# Tuning an antibody against an Enterobacter HEAT repeat protein

The target is a HEAT repeat domain-containing protein from Enterobacter, possibly just one domain of it. The site is a largely helical surface that mixes hydrophobic side chains with charged and polar ones.

Target sequence: MEILMEHDVVTRLIELTRKSDNRIAVSAIYALGEGAPTTREVIARLLELTNKADPELAAASASALGRIFRRR

The binder is an antibody Fv, made of heavy chain (HC) and light chain (LC) variable domains.

Starting design: VH: QVQLVQSGAEVKKPGSSVKVSCKASGGTSNYQLIIWVRQAPGQGLEWMGRILPTLGAANYAQKFQGRVTITADKSTTTAYMELSSLRSEDTAVYYCARDDLRQPDGGIDDWGQGTLVTVSS VL: DIQMTQSPSTLSASVGDRVTITCRASQSVSSGLAWYQQKPGKAPKLLIYKASTLQSGVPSRFSGSGSGTEFTLTISSLQPDDFATYYCQQLFYAPETFGQGTKLEIK

Here is the predicted structure of the unmutated complex.
Amino acid sequence: MEILMEHDVVTRLIELTRKSDNRIAVSAIYALGEGAPTTREVIARLLELTNKADPELAAASASALGRIFRRR
Amino acid sequence: QVQLVQSGAEVKKPGSSVKVSCKASGGTSNYQLIIWVRQAPGQGLEWMGRILPTLGAANYAQKFQGRVTITADKSTTTAYMELSSLRSEDTAVYYCARDDLRQPDGGIDDWGQGTLVTVSS
Amino acid sequence: DIQMTQSPSTLSASVGDRVTITCRASQSVSSGLAWYQQKPGKAPKLLIYKASTLQSGVPSRFSGSGSGTEFTLTISSLQPDDFATYYCQQLFYAPETFGQGTKLEIK
């Protein structure tokens, strides 16, 4: 069973998804997909990102959403 | 005006399955989860699972894993909950509810009317 | 799963009384806690969300407090319409579990 992230780590990763440098934001998005619990906060942020005009963030977020629902 | 309208009451035999529908009207969006909660007679509320209709992705409480399947049809704005291998302890009112993730710290304020499922021989 | 424990299970009180219901989580749920009122034959009605925020249309005699693992719902002056069962629900982690309920009976 995969160990899920502590809330403080989730909060920090969500903050990093707001960074203007896409390398940082995409890395944070993928980290959420790998280890974040499927909380309303995480789902909401990833959904918001799928609606962004930036296709790189949207694609990463769609992938992360699929990944967190497949866990559990 | 937002409403969740559920299918009617059902009487089922042990070992069979039931599929309850939940049709949403007004205000649907890609930010909504549909949650399923049940309540046995005289008992408390029990969270069963939820679905994100935009992805068709669902997750379930461990107690129901393997017996429950939650699905959604975006074209009809209807979610379904199917519970298999029914037993008498599955007799309950089954509710659907809407969780609007535009406010992810909000509560669950939009509930269906409930569907009574009675499991008896 | 996070266990939610309400106390008391049953509470008898008179109109005008101040009533307090407690909900304890088995691990921190931050402020992701909601309170519901349910009358027989009806779906639950949201009263409080985010531990202390009053839902629109809910009378101001209802209030909520707490964070982490300990939460309270308070009715400052009990009215006849407040006869019901009350549930807490944590909305922080799935499964988003409910407390077992508190039945409030009017004397």

Binder residues always carry HC or LC here, and unprefixed residues belong to the target. Numbering runs sequentially along each chain and follows no antibody scheme.

At the start, the binder's CDR-H3 loop gathers around Arg40, with HC Asp99 forming a salt bridge to it. CDR-H2 lies against Leu47, Leu65 and Phe69, CDR-H1 reaches Asn51, and CDR-L3 meets His7, Pro37, Thr39 and Arg40. All structures and outcomes come from comparing computer predictions, and none is measured.

## HC L101D + HC P104W

True or false: with HC L101D + HC P104W, predicted binding falls below that of the starting design?

Result: True, and by a wide margin.

HC Leu101 originally rests against Arg40, Ile43 and Ala44, while HC Pro104 touches Arg40 and Ala44 and hydrogen-bonds to the arginine through its backbone. The mutant cannot be placed reliably on the target. A charge in a greasy spot or a bulky ring in a tight loop could each be responsible.

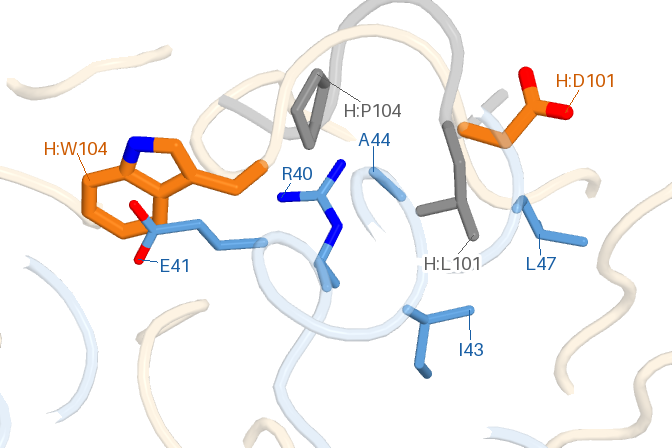
HC L101D + HC P104W laid onto the earlier pose near Arg40, Ile43 and Ala44, with old side chains gray, new ones orange and target residues blue. These views use one predicted model apiece and draw its polar contacts as dashes; the text counts only contacts that most of the models share.

## HC Q103I

Would HC Q103I make the binder better?

Result: Probably not; it looks worse in the prediction.

HC Gln103 only grazes Arg40, and the isoleucine gains a backbone hydrogen bond to it. Next door, however, HC Pro104 loses its own bond to Arg40 and its packing against Arg40 and Ala44. The branched side chain may bend CDR-H3 into a less suitable shape.

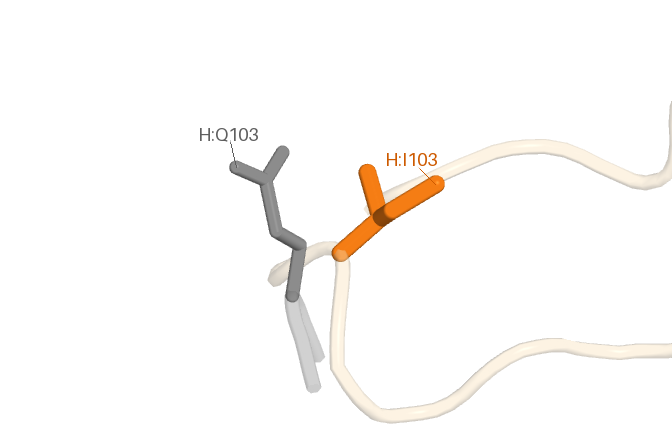
HC Q103I, with no target residue close enough to draw.

## HC R50V + LC Y93Q

Where does HC R50V + LC Y93Q belong: stronger binder, weaker binder or no change?

Result: Weaker binder, as modelled.

HC Arg50 in CDR-H2 hydrogen-bonds to the backbone of Thr38, which valine's side chain cannot do, and the replacement merely brushes Phe69. LC Gln93 keeps the tyrosine's contact with Thr39 but drops Pro37. New hydrogen bonds from HC Asn59 and LC Ala94 apparently fail to compensate.

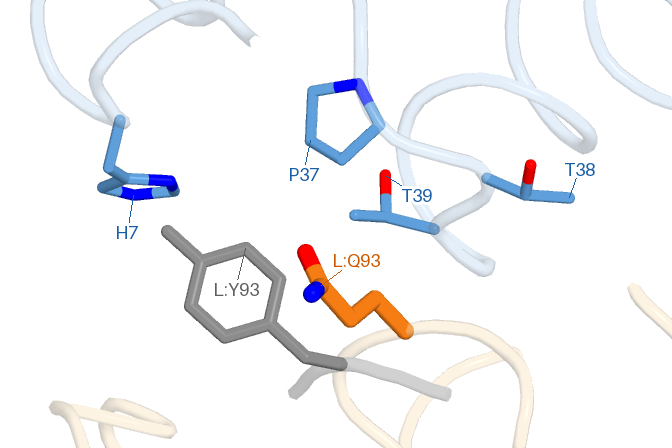
LC Y93Q beside His7, Pro37, Thr38 and Thr39.

## HC Y31R

True or false: with HC Y31R, predicted binding falls short of the best design so far?

Result: False; it is expected to bind about as well.

HC Tyr31 in CDR-H1 lies against Leu47 and Glu48 and hydrogen-bonds to Asn51. Arginine keeps only the Glu48 contact, where attraction between opposite charges may offset the losses. The tyrosine stays.

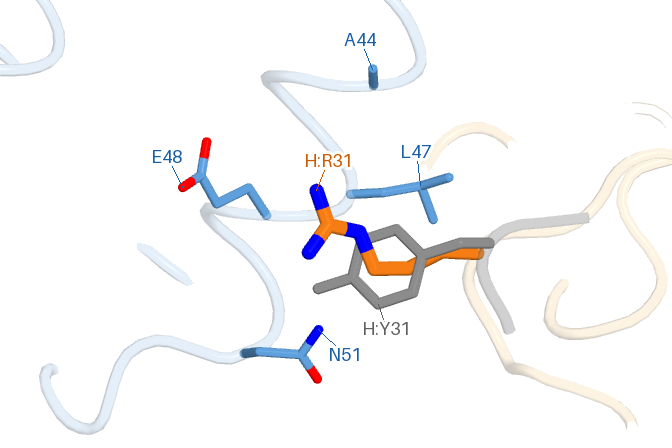
HC Y31R near Ala44, Leu47, Glu48 and Asn51.

## HC Y31M + HC L52Y

Would HC Y31M + HC L52Y improve the binder?

Result: Probably not; the prediction is far worse.

No dependable pose emerges. Methionine lacks the hydroxyl of HC Tyr31, and tyrosine puts a larger, more polar group where HC Leu52 fits against Leu47 and Phe69. Since HC position 31 tolerates arginine, crowding at HC position 52 is a reasonable suspect, though unproven.

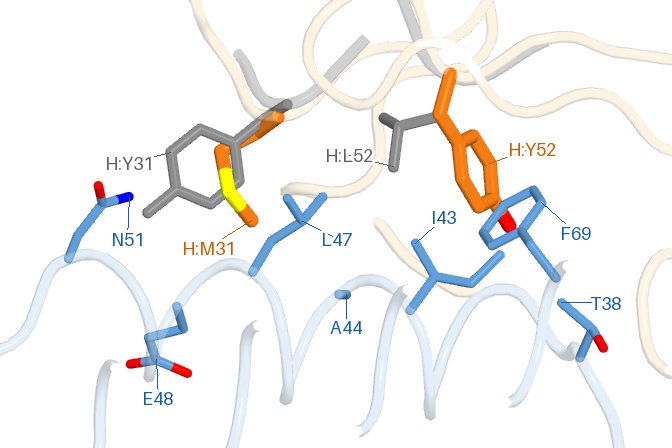
HC Y31M + HC L52Y laid onto the earlier pose near Leu47, Glu48, Asn51 and Phe69.

## HC I108Q

Stronger, weaker or unchanged: which bin takes HC I108Q?

Result: Weaker predicted binding.

HC Ile108 hardly reaches Arg40, and glutamine makes no lasting target contact. Yet HC Asp99 and HC Pro104 both lose packing against Arg40, and the proline's backbone hydrogen bond goes too. The isoleucine may brace CDR-H3 from behind.

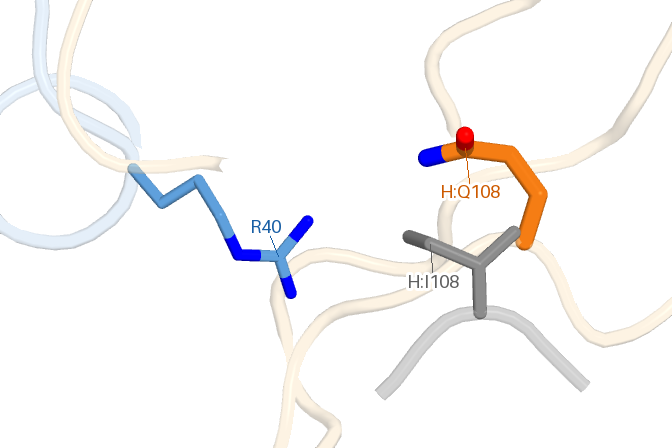
HC I108Q with Arg40.

## LC L91P

True or false: LC L91P weakens predicted binding relative to the best design so far?

Result: True; it is modelled to bind less well.

LC Leu91 in CDR-L3 leans on Arg40, whereas proline only skims Thr39 and Arg40. Its shorter reach or its constraint on the backbone may outweigh the contacts that HC Arg50 and HC Asn59 gain with Thr38.

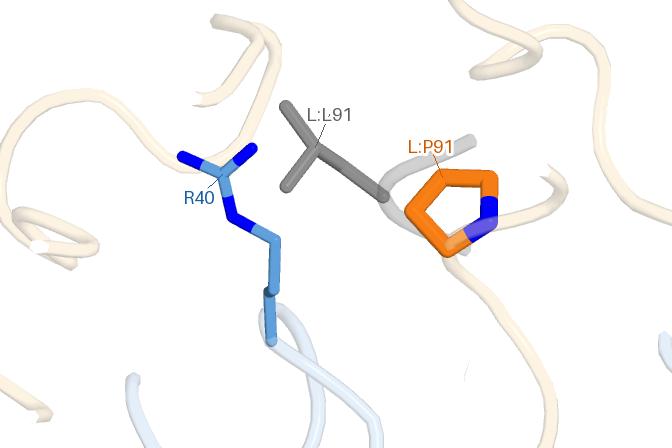
LC L91P with Arg40.

## HC A57L + LC L91E

Would HC A57L + LC L91E make a better binder?

Result: Probably not; predicted binding looks unchanged.

In CDR-H2, HC Ala57 touches only Phe69, while leucine also covers Leu65 and Gly66. LC Glu91 gives up the old contact with Arg40 despite its complementary charge. A gain and a loss may be cancelling, and neither mutation is kept from this mutant.

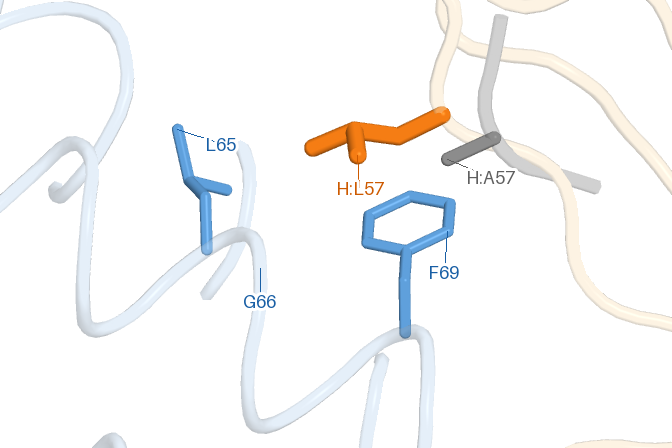
HC A57L beside Leu65, Gly66 and Phe69.

## HC Y31E + HC I108G

How does HC Y31E + HC I108G sort: stronger, weaker or no change?

Result: Much weaker, according to the prediction.

There is no trustworthy pose to inspect. Glutamate in place of HC Tyr31 could repel Glu48, and glycine would remove any support HC Ile108 gives the loop around Arg40. Either or both might matter.

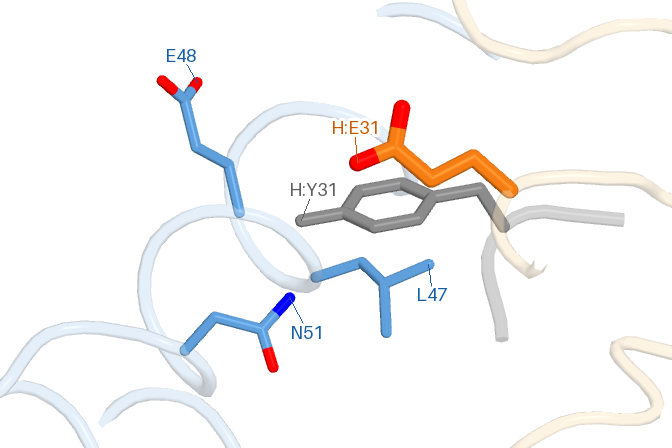
HC Y31E near Leu47, Glu48 and Asn51.

## LC P95F

True or false: with LC P95F, predicted binding drops below the best design so far, still the starting one?

Result: False; it is now expected to bind better.

LC Pro95 in CDR-L3 has no consistent target contact, but phenylalanine reaches Arg72, and aromatic rings pair well with arginine's flat, charged tip. Elsewhere, HC Asn30 bonds to Asn51, HC Asn59 bonds to Thr38, and HC Leu52 meets Leu65, although some packing on Arg40 and Pro37 is lost. Part of the benefit may therefore come from the whole interface resettling. LC P95F is carried forward.

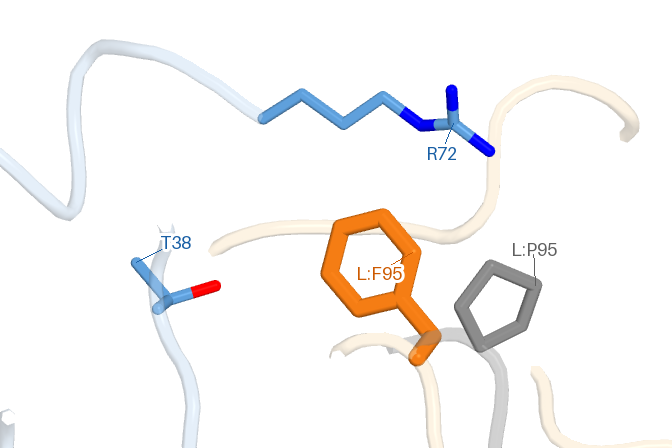
LC P95F with Thr38 and Arg72.

## HC L52F

Would HC L52F improve on this new design?

Result: Probably not; it looks far worse as modelled.

HC Leu52 sits against Leu47 and Leu65. Phenylalanine keeps Leu47 but trades Leu65 for Phe69, and the hydrogen bonds just gained by HC Asn30 and HC Asn59 disappear. The ring seems too bulky here, which also fits the earlier mutant containing HC L52Y.

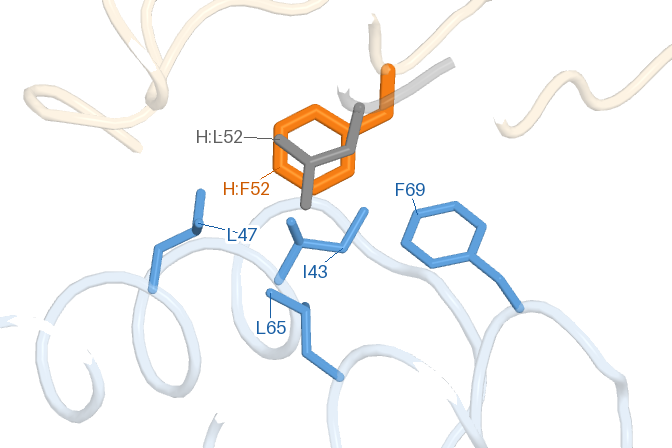
HC L52F among Ile43, Leu47, Leu65 and Phe69.

## HC Y31K + HC L101I

Is HC Y31K + HC L101I a stronger binder, a weaker one or no different?

Result: A weaker one, by prediction.

HC Lys31 only brushes Leu47 and Asn51, losing the tyrosine's packing and hydrogen bond. HC Ile101 holds Ile43 and Ala44 but misses Arg40 and Leu47, which leucine reaches in the best design so far. Both positions shed contacts, so the blame cannot be assigned to one.

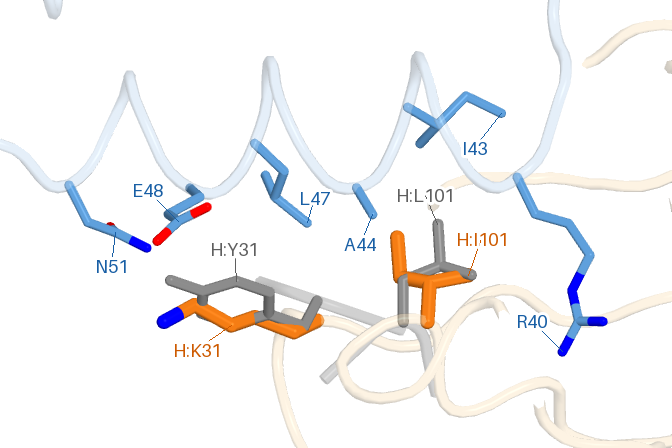
HC Y31K + HC L101I near Arg40, Ile43, Ala44, Leu47 and Asn51.

## HC L33R + HC G106E

True or false: HC L33R + HC G106E leaves predicted binding below the best design so far?

Result: True, far below.

HC Leu33 in CDR-H1 sits at the fringe of Ile43 and Phe69, and the backbone of HC Gly106 hydrogen-bonds to Arg40. The mutant finds no convincing pose. Long, charged side chains may be hard to accommodate beside that hydrophobic surface or within CDR-H3.

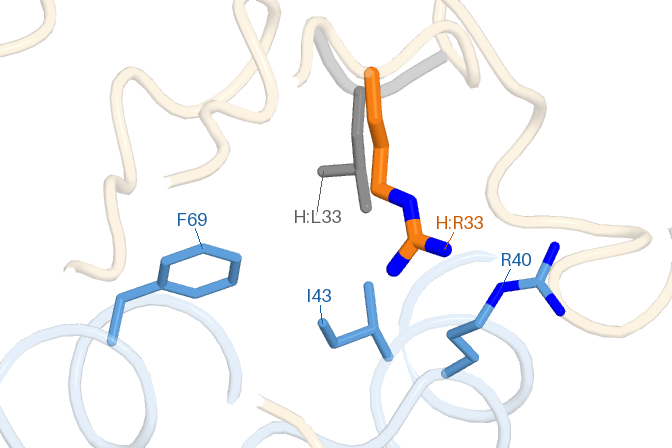
HC L33R laid onto the earlier pose near Arg40, Ile43 and Phe69.

## HC L55Y + HC A57L

Would HC L55Y + HC A57L make the binder better?

Result: Probably, yes; predicted binding improves.

HC Leu55 touches only Leu65, while tyrosine adds Leu47 and Thr50 and hydrogen-bonds to the threonine. HC Leu57 again extends the alanine's Phe69 contact to Leu65 and Gly66. Together they cover more of the hydrophobic patch, a plausible source of the gain, though neither is tested alone. Both are carried forward.

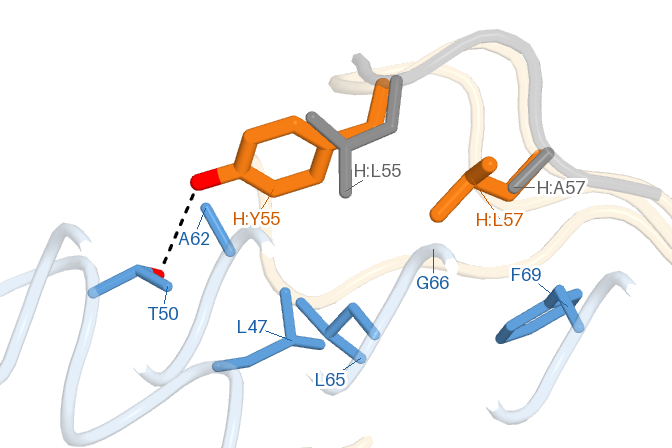
HC L55Y + HC A57L with Leu47, Thr50, Leu65, Gly66 and Phe69.

## LC F92Y + LC Y93N

Which bin fits LC F92Y + LC Y93N: stronger, weaker or no change?

Result: Weaker computed binding.

Little changes locally. Either ring at LC position 92 rests on His7, and LC Asn93, like the tyrosine by this stage, only grazes Thr39. Farther away, HC Asn30 loses its hydrogen bond to Asn51, and HC Arg50 and HC Asn59 each lose one to Thr38, suggesting an indirect effect.

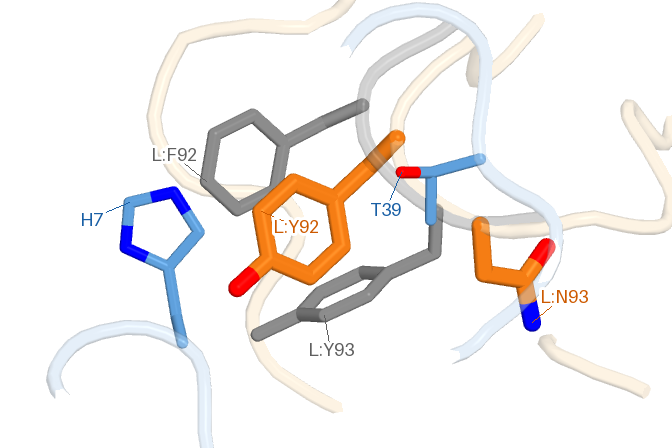
LC F92Y + LC Y93N with His7 and Thr39.

## LC Y93N

True or false: LC Y93N alone lowers predicted binding from the best design so far?

Result: True; it is expected to bind less well.

This mutation could thus account for the previous drop. The faint Thr39 contact persists, while hydrogen bonds from HC Asn30 and HC Arg50 vanish again. Local contacts do not explain this, though the tyrosine may help set the binder's orientation.

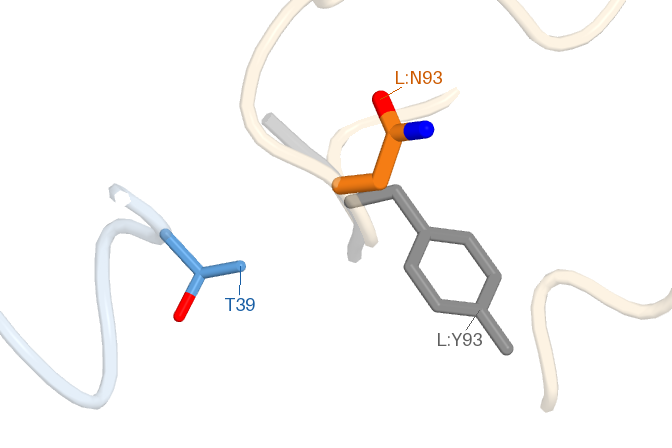
LC Y93N beside Thr39.

## LC G32Y + LC F92Y

Would LC G32Y + LC F92Y give a better binder?

Result: Probably not; the prediction is about the same.

LC position 32, in CDR-L1, makes no stable target contact as glycine or tyrosine. LC Tyr92 keeps the packing on His7 and adds a hydrogen bond, perhaps worth little because water offers similar bonds. Neither mutation is kept.

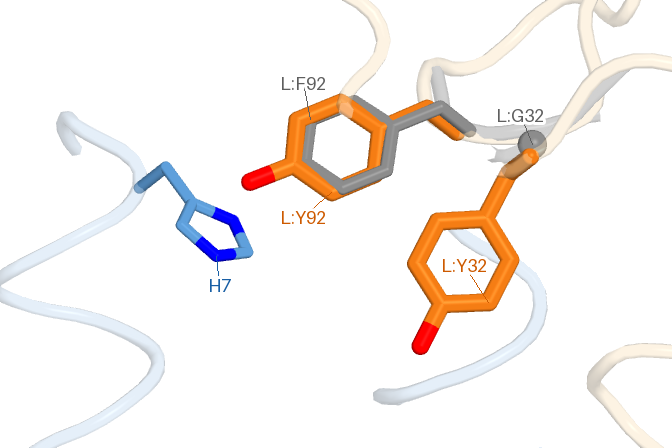
LC G32Y + LC F92Y with His7.

## HC G106S + LC F92Y

Stronger, weaker or no change: where does HC G106S + LC F92Y land?

Result: Essentially no change in predicted binding.

HC Ser106 preserves the glycine's backbone hydrogen bond to Arg40, so a small side chain appears to fit. LC Tyr92 again bonds to His7, while HC Tyr55 loses packing on Thr50. The pair is not retained.

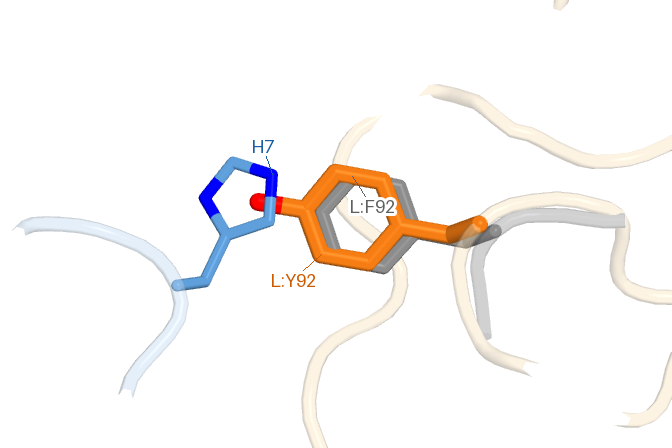
LC F92Y beside His7.

## The final design: HC L55Y + HC A57L + LC P95F

The best design overall carries these three mutations. It is predicted to bind far better than the start, with moderate confidence in the modelled interface.

Final design: VH: QVQLVQSGAEVKKPGSSVKVSCKASGGTSNYQLIIWVRQAPGQGLEWMGRILPTYGLANYAQKFQGRVTITADKSTTTAYMELSSLRSEDTAVYYCARDDLRQPDGGIDDWGQGTLVTVSS VL: DIQMTQSPSTLSASVGDRVTITCRASQSVSSGLAWYQQKPGKAPKLLIYKASTLQSGVPSRFSGSGSGTEFTLTISSLQPDDFATYYCQQLFYAFETFGQGTKLEIK

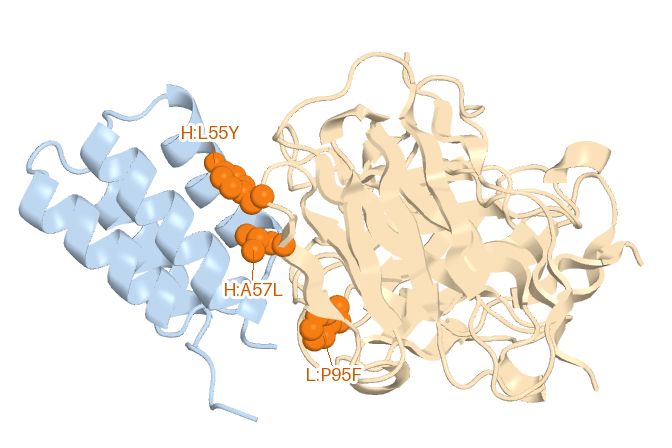
The final complex, with the target pale blue, the binder pale orange and side chains that differ from the start as orange spheres.

## What this target wants from a binder

The predictions favor a well-preserved grip on Arg40: a salt bridge from HC Asp99, backbone hydrogen bonds from HC Pro104 and HC Gly106, and packing from HC Leu101, LC Leu91 and LC Glu96. HC Leu101 also supplies hydrophobic cover for Ile43 and Ala44.

They also favor broad coverage of Leu47, Leu65 and Phe69, with leucines at HC positions 52 and 57 and a tyrosine at HC position 55 that can bond to Thr50. Around this patch, hydrogen-bonding side chains hold Asn51 (HC Asn30 and HC Tyr31, though arginine can replace the latter) and Thr38 (HC Arg50 and HC Asn59).

In CDR-L3, aromatic LC Tyr93 and LC Phe95 are preferred, perhaps indirectly. Neither is a main contact in the final model, where HC Gln62 is the residue against Arg72.

The predictions argue against a ring at HC position 52, isoleucine at HC position 103, proline at LC position 91, and polar replacements for HC Ile108 or LC Tyr93, however lightly those two touch the target. New charges at HC positions 33, 101 and 106 also look risky, although they appear only in paired mutations.